# Minibinder design against a Flavihumibacter response regulator

The target was a response regulator transcription factor from Flavihumibacter.

Target sequence: MSSEKRELTIVIFENNEAYRQSLEMYFQEFPGIRVVGSFADGADVEKRVRESNPSLILMDIDMPVLNGIDATTKIKTLFPEQLILILTVFEENEKVFDAIKAGADGYLLKSTPPHEIVQAMFDTVAGGSPMTPVIARKILHVFARGTSVRATHTPNELTEKEKQVLQSLVEGRSYKMIALQLAISLDTVRFHIRNIYTKLHVNSATEAVALAIRNRLV

Starting minibinder: MSKKEKEYLESFLFLFEANDEFSKAYAKAKKSGSKEDEKKAKRQRKKVKKKGKKHKKVKKEYLKEQ

Modelled complex:
């Protein structure tokens, strides 16, 4: 069927007029993107979203009437399938987590180059979860703070043996292979892994591996 | 932090990482044109789909309780 004209329809919520207009001008140069709504505040978000029915919403946080986090919550309550990509100057932990918990499908900083914003918009529609790298790191730190242990004397740095164990986890090796590779017992491997989790403030191998890759710990 | 909140945030992060890995593999395959790179990109696409399905499920359950 000749319905291959897939147009990404977007609504922009952004209180800064110059930035909002610059985004509109940039997007107009993309034949697969059409701006179907452009708003300076969070007023009437239900009516605005219902009437425009966009593929994706670009949502700033700092807006009058209804801020972007509260707007995200309201939109997701009313339209659970509506995709919302946060685009903002805010990188504070509280703002990032509140937006994600409100249901945002991705979180970008306004420092993101326009061509990367367009890529993130398409990634979001394809089921991705785009984030600026500094924002992804903040989410990883939530997992680290999720441990119930608050040790005042816990070392901040991994030992050389702990780095070797973590590197092997990143490489996908089993605990038995790590033990063989490092010439230590399986119980000693488990001991090092528990210490790694404590020092990195994580609760799983997946969290530890993600943190190691993002922060180049190995 | 609740168990469902943790699962939701974890699924969000893992989907992000899968998309990043796929984007890199896709770009490399497009540039090189090699069948080996195309096969890797196809594997990463399957990984993205799996992580996306998990994320959608846990997100729905988390938001339902909010």
């Amino acid at each position: 069927m000749s319905s291959e004209k897939r147009e990404l329809t977007i609504v922009i919520f952004e209180n800064n007029e110059a930035y909002r207009q610059s985004l509109e001008m940039y997007f107009q140069e993309f034949p697969g993107i059409r701006v179907v709504g452009s708003f300076a505040d969070g007023a009437d978000v239900e009516k605005r979203v219902r009437e425009s029915n966009p593929s994706l919403i670009l949502m700033d946080i700092d807006m009058p009437v209804l801020n972007g986090i509260d707007a995200t919550t309201k939109i997701k309550t009313l339209f659970p399938e509506q995709l919302i990509l946060i685009l903002t100057v805010f990188e504070e932990n509280e703002k990032v987590f509140d937006a994600i918990k409100a249901g945002a499908d991705g979180y970008l900083l306004k420092s993101t180059p326009p061509h990367e914003i367009v890529q993130a918009m398409f990634d979001t529609v394809a089921g991705g979860s785009p984030m600026t790298p500094v924002i992804a790191r903040k989410i990883l730190h939530v997992f680290a703070r999720g441990t119930s242990v608050r040790a005042t004397h816990t070392p901040n740095e991994l030992t050389e043996k702990e780095k070797q164990v973590l590197q092997s986890l990143v490489e996908g090796r089993s605990y038995k292979m790590i033990a063989l590779q490092l010439a230590i017992s399986l119980d000693t491997v488990r001991f090092h892994i528990r210490n790694i989790y404590t020092k990195l403030h994580v609760n799983s191998a997946t969290e530890a591996v993600a943190l190691a890759i993002r922060n180049r710990l190995v | 932090m609740s168990k469902k909140e943790k699962e939701y945030l974890e699924s969000f992060l893992f989907l992000f990482e899968a998309n990043d890995e796929f984007s890199k593999a896709y770009a490399k395959a497009k540039k090189s044109g090699s069948k080996e790179d195309e096969k890797k990109a196809k594997r990463q696409r399957k990984k993205v789909k799996k992580k996306g399905k998990k994320h959608k499920k846990v997100k729905k359950e988390y938001l339902k309780e909010q």

All structures here were computed, and every verdict on binding came from those models rather than from measurement.

## Positions along the two binder helices

The first variant carried Lys59→Ala in helix 2. The starting design, serving as the current lead, had no reliable placement on the target, so Lys59 had no known partners. Against that lead, the mutation likely lost on binding. The variant could not be placed either, which left the loss unexplained.

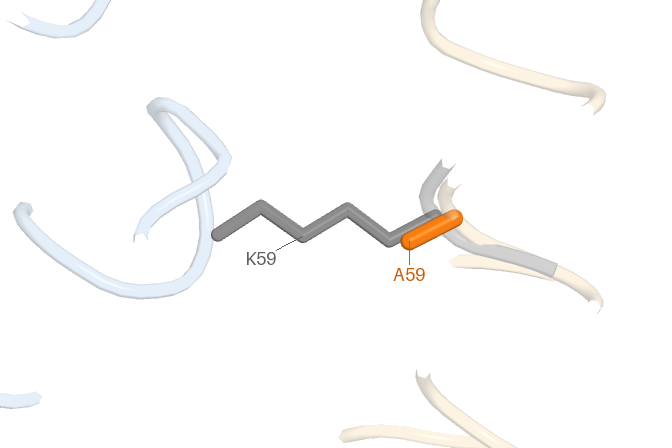
Binder Lys59→Ala, with no target residue near enough to draw; in all close-ups the old side chain is gray, the new one orange and target residues blue. The close-ups each come from a single predicted structure, whose polar contacts are dashed; the text goes by what most predictions agree on, which may be fewer bonds.

Asp20→Glu lengthened an acidic side chain in helix 1, again with no established contacts. Predicted binding held. The binder's position remained uncertain, and the lead was unchanged.

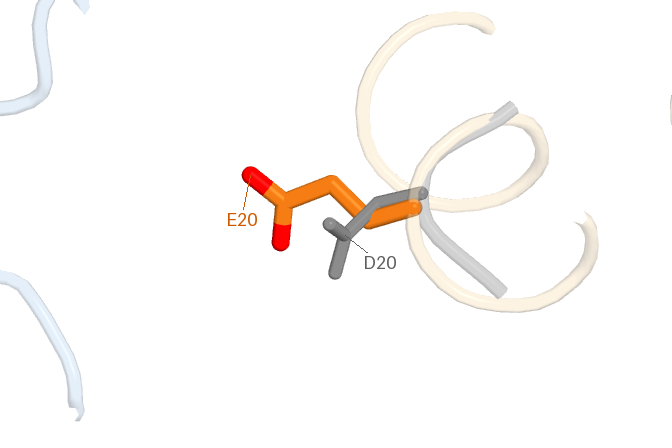
Binder Asp20→Glu, with no target residue within drawing range.

Phe14→Tyr added a hydroxyl to a helix 1 ring whose partners were also unknown. The complex was expected to form about as readily as before. No dependable pose emerged, and Phe14 stayed.

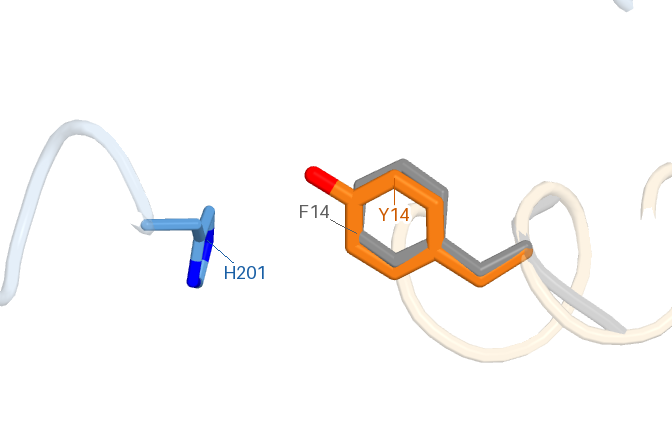
Binder Phe14→Tyr, shown with target His201.

Tyr8→Phe removed the hydroxyl from another helix 1 ring with no assigned contacts. Relative to the current lead, it made a poorer predicted binder and was dropped. The hydroxyl may have mattered, but neither model was settled enough to show how.

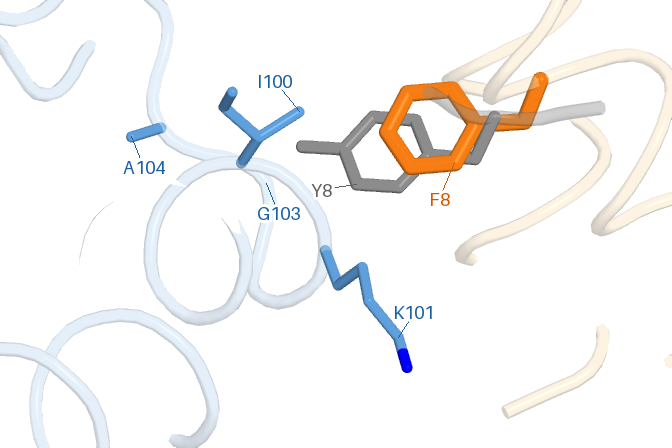
Binder Tyr8→Phe, shown with target Ile100, Lys101, Gly103 and Ala104.

The next variant combined Glu10→Arg in helix 1 with Tyr62→Leu in helix 2, neither at a known contact. The pair likely lost on binding and was discarded. With the pose still unresolved, the loss could not be traced to either the charge reversal or the missing ring.

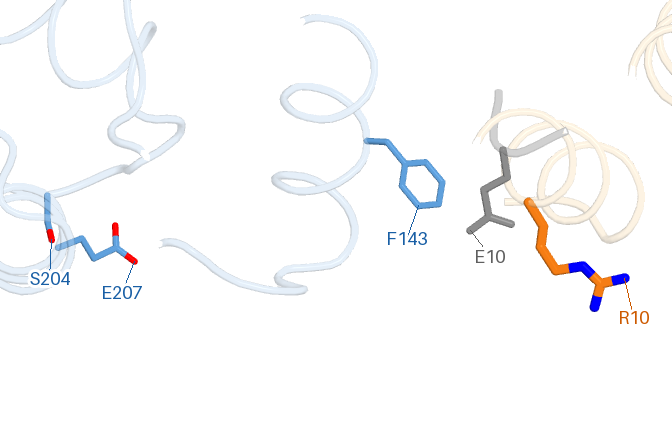
Binder Glu10→Arg, shown with target Phe143, Ser204 and Glu207.

## The central stretch of helix 1 and the end of helix 2

Phe16→Asn replaced a helix 1 ring, whose contacts were likewise undefined, with a small amide. Predicted binding improved, and this variant became the current lead. The binder now took a credible pose, with Asn16 lying against target Ser129 and Met131 and hydrogen bonding to the Ser129 backbone. Exposed loop backbone offers polar groups that an amide can pair with and a phenyl ring cannot, which may have helped fix the binder in place.

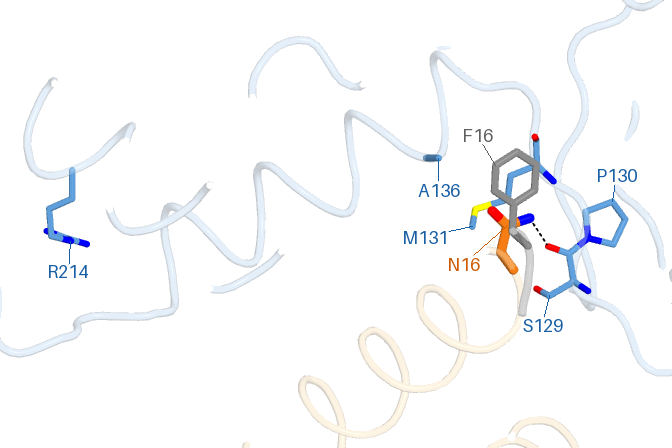
Binder Phe16→Asn, shown with target Ser129, Pro130, Met131, Ala136 and Arg214.

Ser23→His changed a helix 1 residue that only grazed target Asp123. The complex was predicted to form more readily, and the mutation was kept. His23 rested against Gln119 and Asp123 on a target helix and hydrogen bonded to Asp123. The larger side chain probably spanned a gap that serine left open, while remaining polar enough for an acidic neighbor.

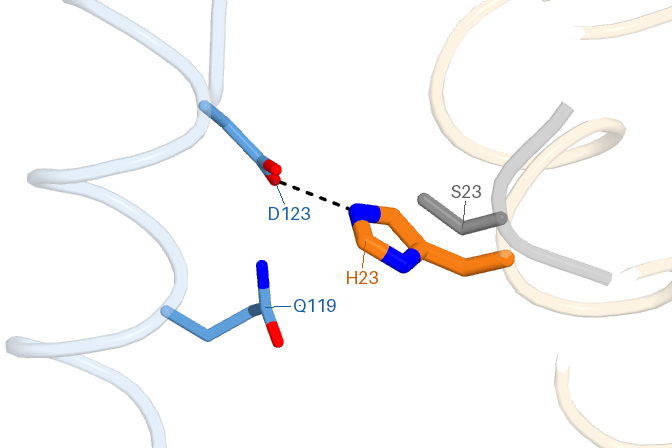
Binder Ser23→His, shown with target Gln119 and Asp123.

Leu15→Asn in helix 1 came together with Lys60→Arg in helix 2. Leu15 had leaned on target Gly128 and Ser129, while Lys60 had no persistent partner. Relative to the current lead, the pair made a far better predicted binder, and both were carried forward. Asn15 kept the leucine's contacts and added hydrogen bonds to target Ser129 and the Gly127 backbone. Arg60 formed a salt bridge with target Glu81. Pairing with the polar loop and anchoring helix 2 by charge could each have helped, but no variant separated their effects.

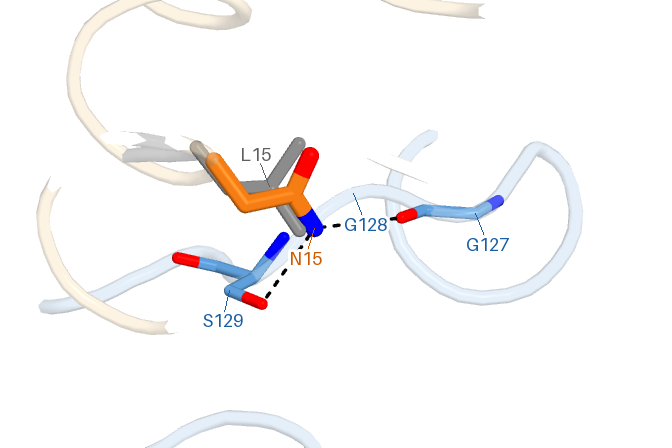
Binder Leu15→Asn, shown with target Gly127, Gly128 and Ser129.

## Binder position 12 and the surface around target Met131

Phe12→Asn put an amide in helix 1 where the ring had touched target Ile100, Asp105, Ser129, Met131 and Ile139. Against the current lead, it likely lost on binding by a wide margin, and it was rejected. Asn12 reached only Met131, and binder Asn16 no longer nestled against target Ser129. This site was lined with nonpolar side chains, so a short polar residue probably left it underfilled and gained no hydrogen bond in return.

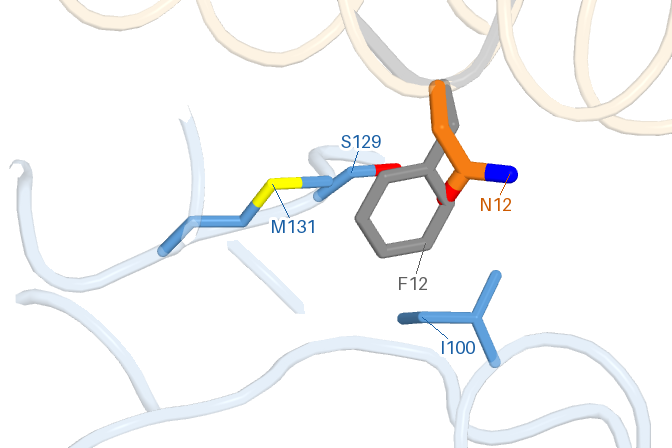
Binder Phe12→Asn, shown with target Ile100, Ser129 and Met131.

Another variant paired Phe12→Met at the same site with Asn19→Phe, further along helix 1. Asn19 had sat against target Asp123 and hydrogen bonded to it. Predicted binding improved, and the variant took over as the current lead. Met12 retained contact with target Ile100, Ser129 and Met131. Phe19 gave up the hydrogen bond but spread across target Asp123, Ala126, Gly127 and Gly128.

Elsewhere, binder Met1 met target Val142, binder Leu13 touched target Thr206, and binder Glu17 hydrogen bonded to that threonine, although Asn16 lost its packing against target Ser129. Methionine plausibly preserved the nonpolar bulk that asparagine lacked, while the small alanine and glycines left room for a ring at position 19. The gain could be credited only to the pair.

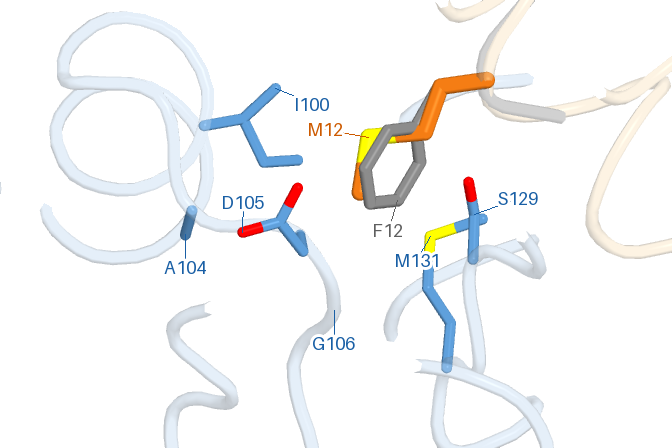
Binder Phe12→Met, shown with target Ile100, Ala104, Asp105, Gly106, Ser129 and Met131.

## Helix 2 and the loops around target Asp105 and Ser129

Lys59→Leu returned to a helix 2 position whose contacts were now visible. The lysine formed a salt bridge with target Asp105, lay against Gly103 and hydrogen bonded to the backbones of Gly103 and Ala104, though it also came near the like charge of target Lys76. With the mutation, the complex was expected to form far less readily, so Lys59 stayed. The variant could no longer be placed with confidence. Leucine has no amino group to pair with carbonyls or a carboxylate, which probably cost the binder an anchor. The earlier predicted loss with alanine was consistent with this.

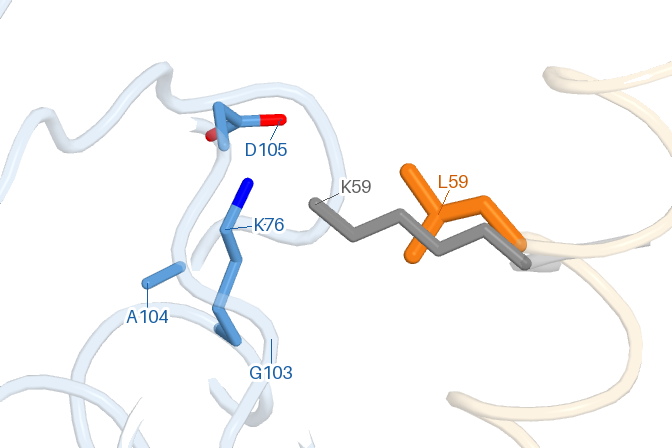
Binder Lys59→Leu, shown with target Lys76, Gly103, Ala104 and Asp105.

His55→Tyr altered a helix 2 residue that hydrogen bonded to target Ser129. It made an equivalent predicted binder and was not adopted. Tyr55 touched Ser129 without the hydrogen bond. Binder Met12 gained contact with target Asp105, and the backbones of Met12 and Asn16 hydrogen bonded to Ser129. Meanwhile, binder Leu13 and Phe14 drew away from target Thr206, and Asn15 from target Gly128. These gains and losses may have cancelled out.

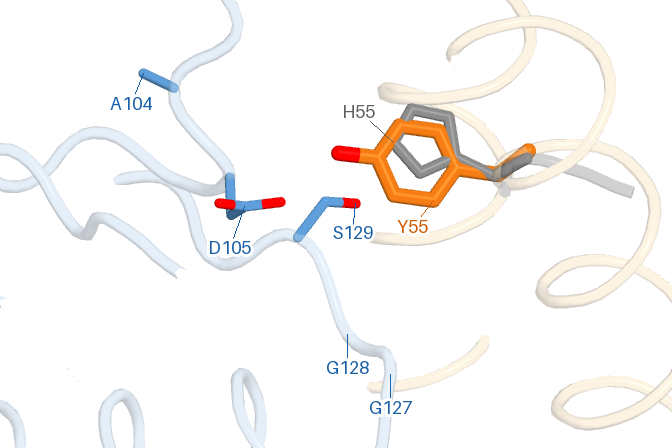
Binder His55→Tyr, shown with target Ala104, Asp105, Gly127, Gly128 and Ser129.

## The edges near target Phe143 and Lys101

Lys6→Leu, early in helix 1, replaced a residue that hydrogen bonded to the backbone of target Gly146. Against the current lead, it likely tied on binding, and Lys6 was retained. Leu6 settled against target Phe143 instead, apparently trading a polar contact for a nonpolar one of similar value.

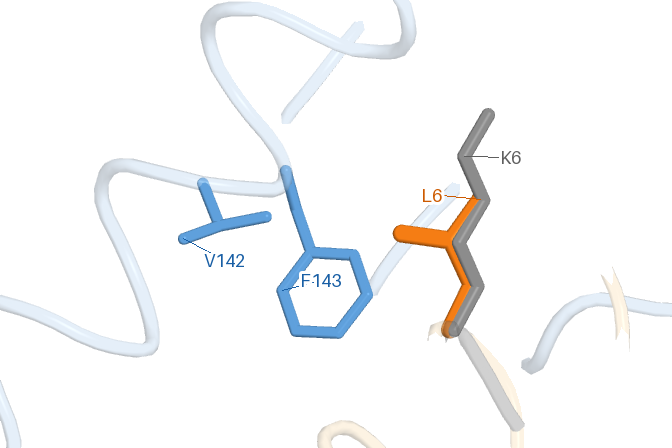
Binder Lys6→Leu, shown with target Val142 and Phe143.

Glu10→Lys reversed the charge of a helix 1 residue resting on target Phe143. Predicted binding held, and the lead stayed as it was. Lys10 also rested on Phe143, suggesting that this contact relied on the side chain's carbon stem more than its charge. Binder Leu13, Phe14 and Glu17 lost their contacts with target Thr206 at no evident cost.

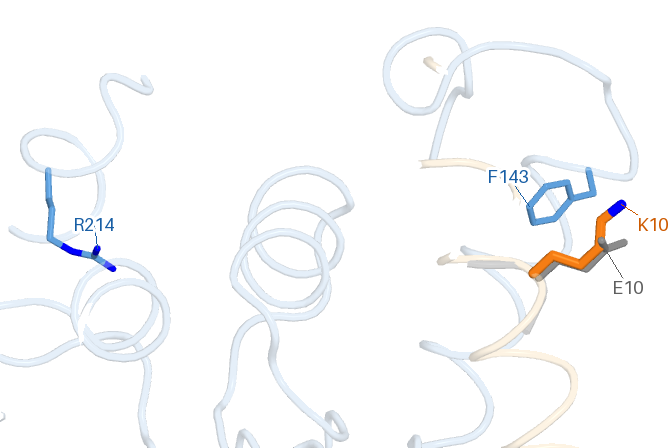
Binder Glu10→Lys, shown with target Phe143 and Arg214.

Lys47→Glu and Tyr62→Phe were made together in helix 2. Lys47 had no lasting contact with the target, and Tyr62 lay along target Lys101. The complex was expected to form about as readily, and neither mutation was kept. Glu47 found no steady partner, and Phe62 maintained the Lys101 contact, so the hydroxyl seemed dispensable. The same contacts with target Thr206 disappeared again.

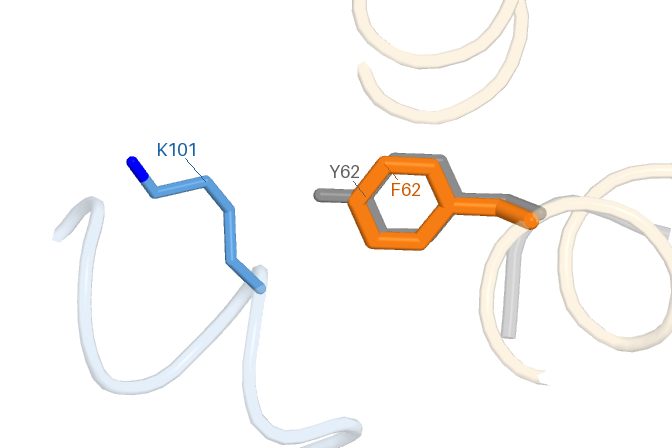
Binder Tyr62→Phe, shown with target Lys101.

## The interface as a whole

The best design carried Phe12→Met, Leu15→Asn, Phe16→Asn, Asn19→Phe, Ser23→His and Lys60→Arg. It was predicted to bind far better than the starting design, with a confidently modelled interface.

Final minibinder: MSKKEKEYLESMLFNNEAFDEFHKAYAKAKKSGSKEDEKKAKRQRKKVKKKGKKHKKVKREYLKEQ

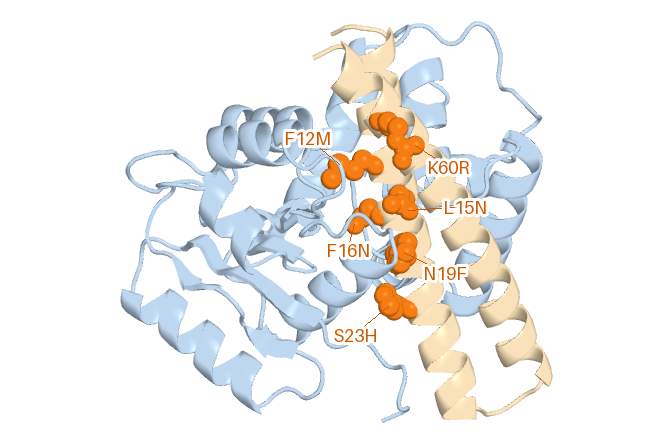
The final complex, with the target pale blue, the binder pale orange and side chains that differ from the start as orange spheres.

The predictions favored a binder that covered the target's nonpolar patch and made polar contacts with the loops beside it. Binder position 12 called for a sizeable hydrophobic residue, Met or Phe, against target Ile100 and Met131. Binder Leu9 and Leu13 extended that cover over target Phe97, Ala136, Ile139, Leu140 and Phe143, though neither was varied.

Along the target loop from Gly127 to Met131, the models favored small amides at binder positions 15 and 16, followed by a ring at 19 and a histidine at 23 reaching target Asp123. On helix 2 they favored positive charge, with Lys59 facing target Asp105 and the neighboring backbone, and Arg60 facing target Glu81. Support for Asn15, Phe19 and Arg60 came only from paired mutations.

Binder positions 6, 10, 47, 55 and 62 tolerated some change, and the contacts with target Thr206 appeared optional. The predictions argued most strongly against a small polar residue at binder position 12 and a nonpolar replacement for Lys59, and they also disfavored phenylalanine at position 16.